User: The target is general stress protein CsbD, from the Bacteroidota/Chlorobiota group: MVMATEKMNEDWRRIRDQIKDIWDDADFDNKQMKRARGNFTKIVGLIHDKTEEPIEEIRRKMSAIL

The starting antibody Fv, numbered sequentially along each chain (H: heavy, L: light; target residues unprefixed), is: VH: EVQLQQSGAELVRPGASVKLSCTASGFTTNEYLIHWVKQRPEQGLEWIGRISFFSGYTRYAPKFQDKATITADTSSNTAYLQLSSLTSEDTAVYYCTREDLNSPKYFPYWGQGTTLTVSS VL: DIQMTQTTSSLSASLGDRVTISCRASQDISRILNWYQQKPDGTVKLLIYYANRLHSGVPSRFSGSGSGTDYSLTISNLEQEDIATYFCQQSKKKPRTFGGGTKVEIK

Model: All structures and binding outcomes discussed here are computed predictions, not measurements.

User: The first trial is H:R59→W/L:S91→Y. The arginine forms a salt bridge with D49, near K50, while the serine grazes E52. Is this expected to increase affinity?

Model: No, a decrease is expected, and the starting design remains the reference. The variant has no reliable placement. Losing the salt bridge or adding bulky rings could be responsible.

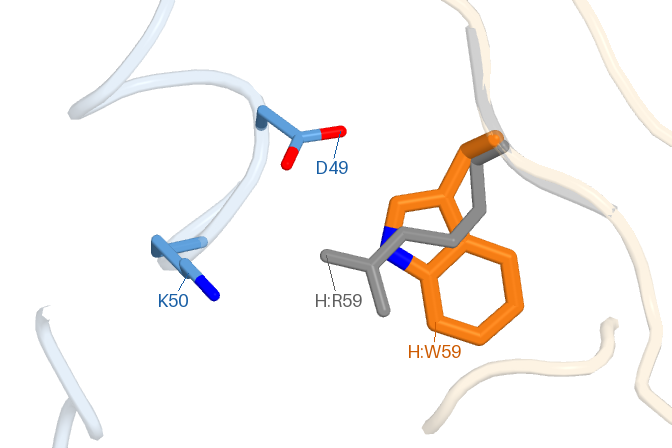
H:R59→W overlaid on the earlier pose near D49 and K50, with the old side chain gray, the new one orange and target residues blue. Only one of the repeated predictions is pictured each time, with dashes for its possible hydrogen bonds; a bond that most other predictions lack is treated as absent in the text.

User: What verdict would you give H:K105→R? This CDR-H3 lysine rests against E52.

Model: Favourable; predicted binding goes up, and this becomes the reference. Arginine keeps that contact and hydrogen-bonds to the T51 backbone, while L:K94 gains a salt bridge with E52. The guanidinium group's reach probably suits this acidic loop.

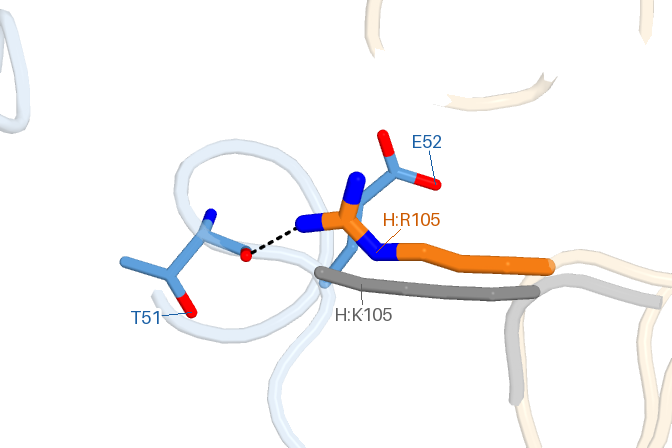
H:K105→R with T51 and E52.

User: H:S55 lies against G45, its backbone hydrogen-bonding to K42. L:K94 bonds to the D49 backbone and pairs with E52. Is binding lower or higher after H:S55→T/L:K94→R?

Model: Neither; it is predicted to be essentially the same, so the reference stays. Arginine reproduces the lysine's interactions. Threonine still meets G45, but both it and H:Y57 lose hydrogen bonds to K42, apparently at little net cost.

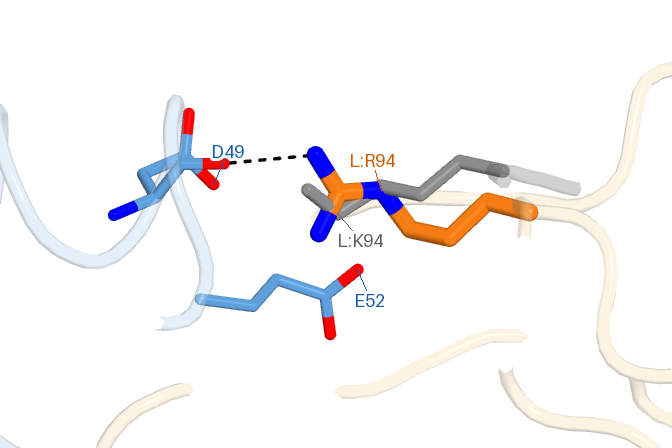
L:K94→R with D49 and E52.

User: H:R50 forms a salt bridge with D49. Would the H:R50→L variant bind more weakly or more strongly than the reference?

Model: Probably neither; the prediction is roughly equal, and the substitution is not kept. Leucine makes no lasting contact, and H:N102 leaves I55. However, L:K94 picks up a salt bridge with D49, which may compensate.

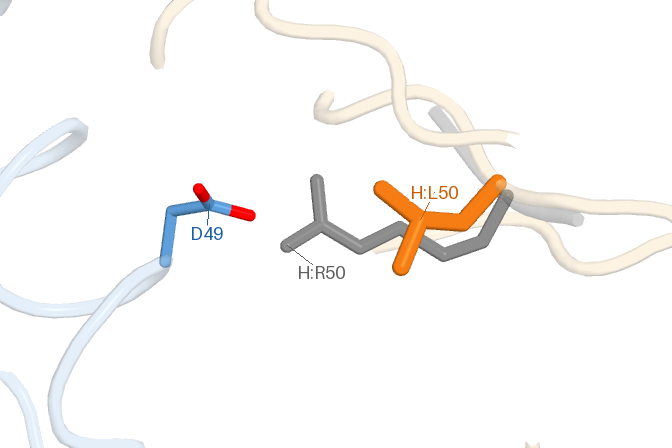
H:R50→L with D49.

User: H:R59 pairs with D49, and H:L101 nestles against H48 and I55, with a backbone-to-backbone hydrogen bond to I55. Give a verdict on H:R59→K/H:L101→F: tighter, looser or the same?

Model: Much looser in the prediction, so both are dropped. The binding arrangement becomes uncertain. Phenylalanine may be too wide and rigid here, or lysine may pair less well with D49.

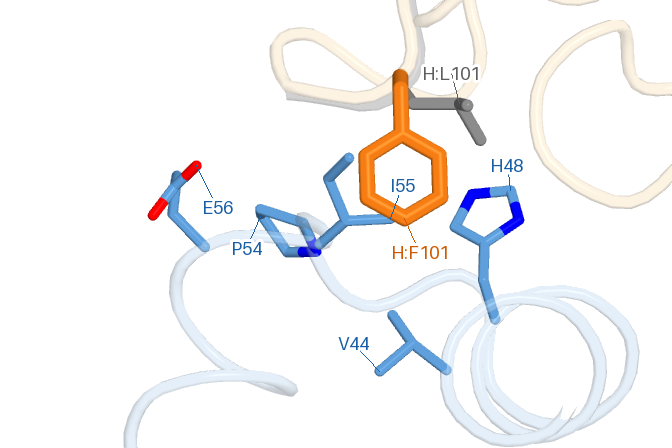
H:L101→F overlaid on the earlier pose, with V44, H48, P54, I55 and E56.

User: In CDR-H2, H:S55 touches G45 and H:Y57 covers K42, G45 and L46; both hydrogen-bond to K42. Is H:S55→G/H:Y57→A expected to increase affinity?

Model: No, a decrease is expected, and the reference holds. No dependable pose emerges. Removing the ring probably uncovers the helix surface, and glycine may loosen the loop, but their effects cannot be separated.

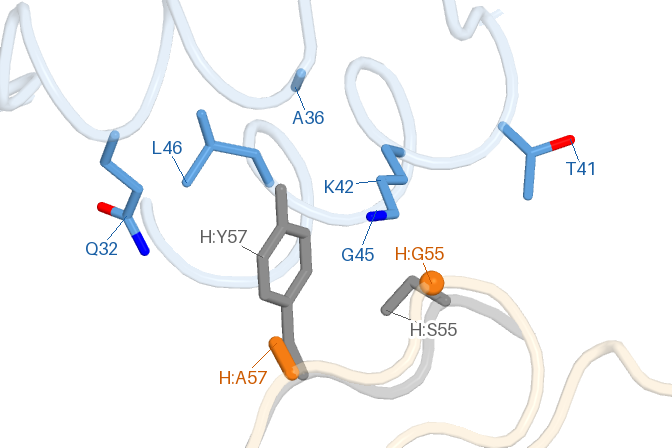
H:Y57→A and H:S55→G with Q32, A36, T41, K42, G45 and L46.

User: H:F54 sits against T41, V44, G45 and I55. What is your verdict on H:F54→I?

Model: Strongly unfavourable; predicted binding falls sharply, so phenylalanine stays. The complex no longer has a well-defined arrangement. As isoleucine is also hydrophobic, shape probably matters: a flat ring can lie over the space left by G45 in a way a branched chain cannot.

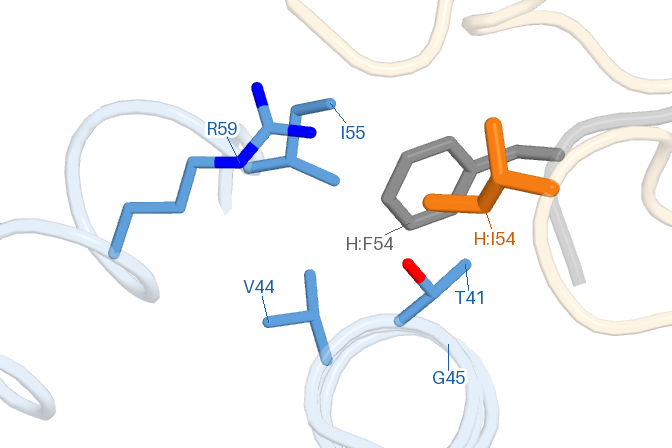
H:F54→I with T41, V44, G45, I55 and R59.

User: H:F54→Y/H:L101→M alters that same ring and the leucine against H48 and I55. Is binding lower or higher?

Model: Much higher, as predicted, making this the reference. Tyrosine keeps the ring's contacts. Methionine keeps the leucine's, and its backbone adds a hydrogen bond to H48. H:R50 gains a bond to the D49 backbone and a salt bridge with E52, which H:P104 now touches too. Flexible methionine may let the binder seat better, though neither substitution can be credited alone.

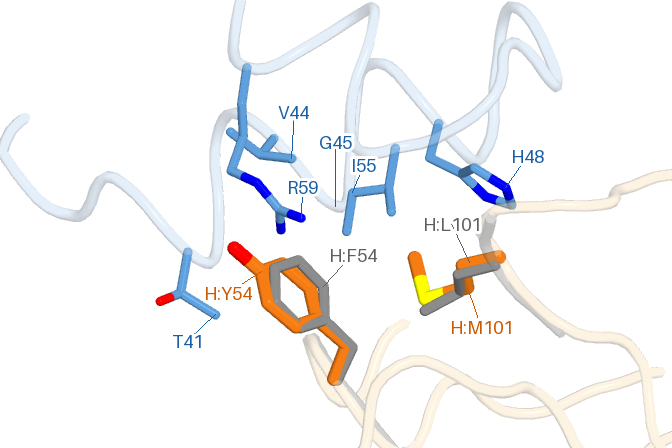
H:F54→Y and H:L101→M with T41, V44, G45, H48, I55 and R59.

User: H:P104 leans on E52 and P54. Would H:P104→N bind more weakly or more strongly?

Model: Roughly equally, according to the prediction, so proline is retained. Asparagine gives up that packing for a hydrogen bond to the E52 backbone, seemingly an even trade.

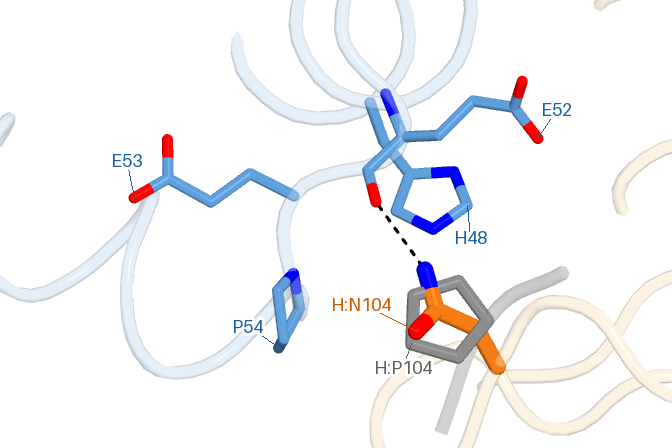
H:P104→N with H48, E52, E53 and P54.

User: H:R50 engages D49 and E52, while H:M101 holds H48 and I55. Is H:R50→K/H:M101→T tighter, looser or the same?

Model: Looser in the model, and neither is adopted. Lysine keeps only the D49 salt bridge, whereas threonine preserves methionine's contacts. H:Y54 and H:Y57 both leave G45, with H:Y57 shifting from K42 toward Q32 and D49. Since leucine was tolerated at H:50 earlier, the smaller side chain at H:101 may contribute, though that is unproven.

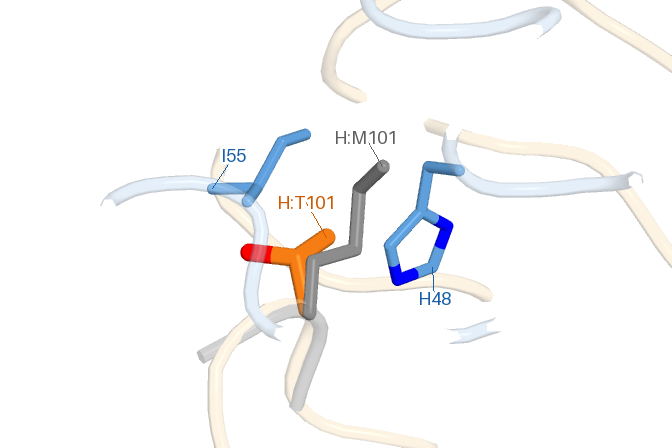
H:M101→T with H48 and I55.

User: H:E31, in CDR-H1, touches I55 and forms a salt bridge with the target's R59. H:Y54 covers T41, V44, G45 and I55. Is H:E31→M/H:Y54→L expected to increase affinity?

Model: No, a large decrease is expected, leaving the reference unchanged. Methionine only brushes I55, E56 and R59, leucine retains just T41, and H:R50 loses E52 and the D49 backbone. This fits a need for a ring at H:54, although the lost salt bridge may also matter.

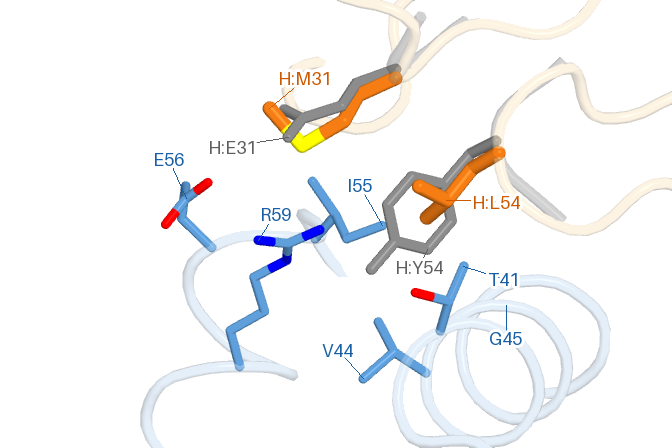
H:Y54→L and H:E31→M with T41, V44, G45, I55, E56 and R59.

User: H:M101 lies against H48 and I55, and L:K94 binds E52 and the D49 backbone. What verdict would you give H:M101→D/L:K94→L?

Model: Strongly unfavourable; predicted binding drops steeply, and both are discarded. The pose is too uncertain to read contacts from. Plausibly, aspartate puts a charge against hydrophobic I55, while leucine removes a partner for E52.

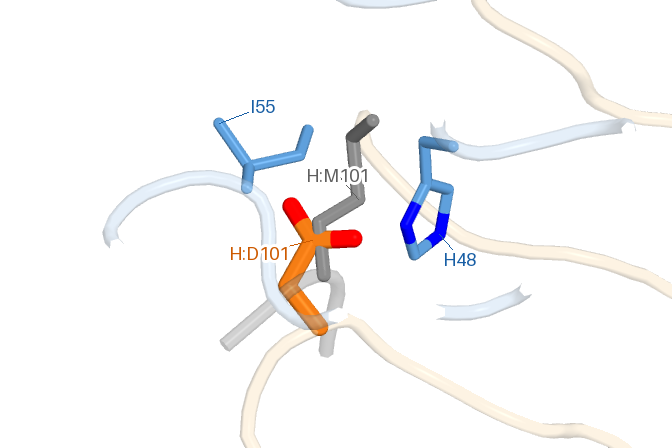
H:M101→D with H48 and I55.

User: H:Y54→F/L:K94→E changes the ring over V44 and G45 and the lysine paired with E52. Is binding lower or higher?

Model: Much lower in the prediction, so the reference stands. Glutamate places a negative charge beside E52, and H:R50 loses its salt bridge there. Phenylalanine keeps T41, G45 and I55 but not V44, and H:Y57 slips from K42 toward D49. Repulsion is the likelier cause, since earlier references had phenylalanine, but the missing hydroxyl could contribute.

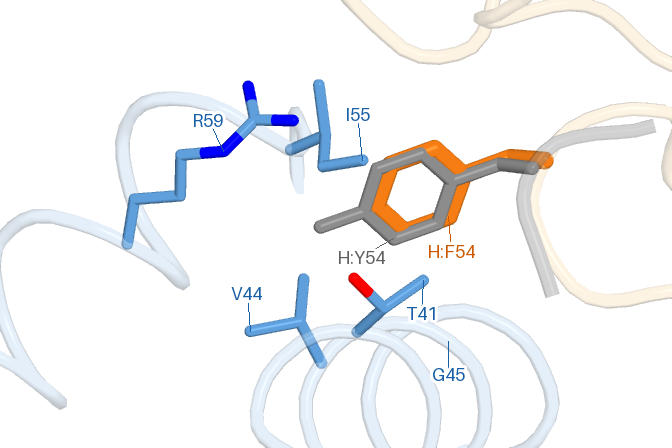
H:Y54→F with T41, V44, G45, I55 and R59.

User: H:F107 has no persistent target contact, and L:S91 only skims E52. Would H:F107→L/L:S91→A bind more weakly or more strongly?

Model: More strongly, the prediction suggests, and it becomes the reference. Neither new residue adds a contact, but H:P104 reaches E53 and L:K94 gains a hydrogen bond to the K50 backbone. The effect looks indirect, perhaps from smaller side chains letting the loops settle.

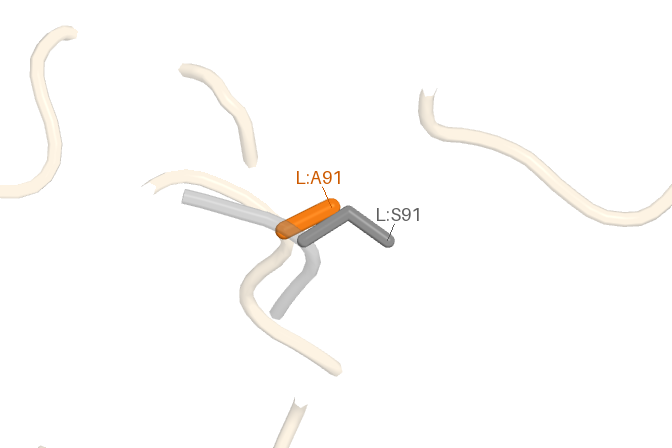
L:S91→A, with no target residue close enough to be drawn.

User: H:Y57 lies along K42, G45 and L46. Is H:Y57→W tighter, looser or the same?

Model: The same, as modelled, so tyrosine stays. Tryptophan keeps those contacts, extends to Q32 and R35, and hydrogen-bonds to the K42 backbone. The contacts do not explain why this brings no gain.

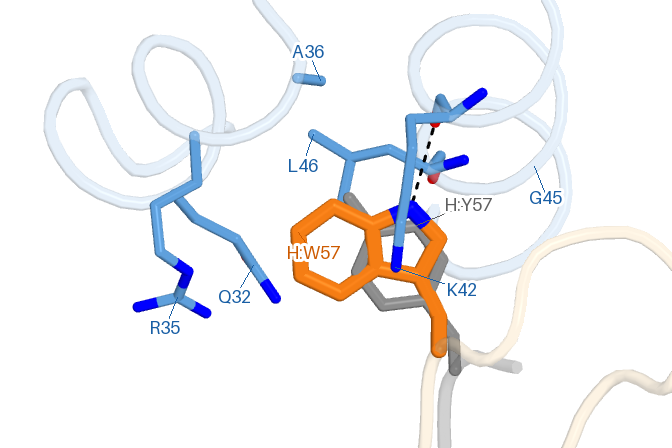
H:Y57→W with Q32, R35, A36, K42, G45 and L46.

User: Which design is best overall?

Model: The one carrying H:F54→Y/H:L101→M/H:K105→R/H:F107→L/L:S91→A, which has a confidently modelled interface and is predicted to bind far better than the start: VH: EVQLQQSGAELVRPGASVKLSCTASGFTTNEYLIHWVKQRPEQGLEWIGRISFYSGYTRYAPKFQDKATITADTSSNTAYLQLSSLTSEDTAVYYCTREDMNSPRYLPYWGQGTTLTVSS VL: DIQMTQTTSSLSASLGDRVTISCRASQDISRILNWYQQKPDGTVKLLIYYANRLHSGVPSRFSGSGSGTDYSLTISNLEQEDIATYFCQQAKKKPRTFGGGTKVEIK

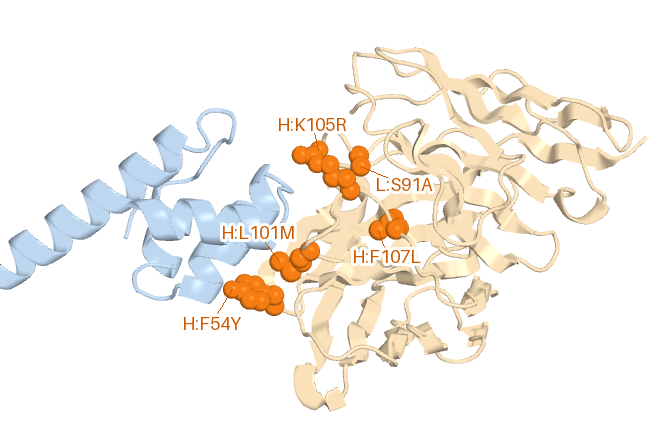
The final complex, with the target pale blue, the binder pale orange and side chains differing from the start as orange spheres.

User: What does this target want from a binder?

Model: The predictions favour aromatic rings on the helix around G45: tyrosine at H:54, reaching V44 and I55, and tyrosine or tryptophan at H:57. Beside H48 and I55, they favour a flexible hydrophobic residue such as methionine at H:101, with its backbone hydrogen-bonded to the target.

Around D49 and E52, they favour positive side chains: arginine at H:105 and lysine or arginine at L:94, supported by H:R59, L:R96 and the more replaceable H:R50. H:E31 supplies the opposite charge for the target's R59. Smaller residues at H:107 and L:91 appear to help as a pair.

The clearest thing to avoid is an aliphatic side chain at H:54. Judging only from paired substitutions, the predictions also disfavour alanine at H:57, phenylalanine, threonine or aspartate at H:101, replacing H:R59, and removing or reversing the charge at L:94.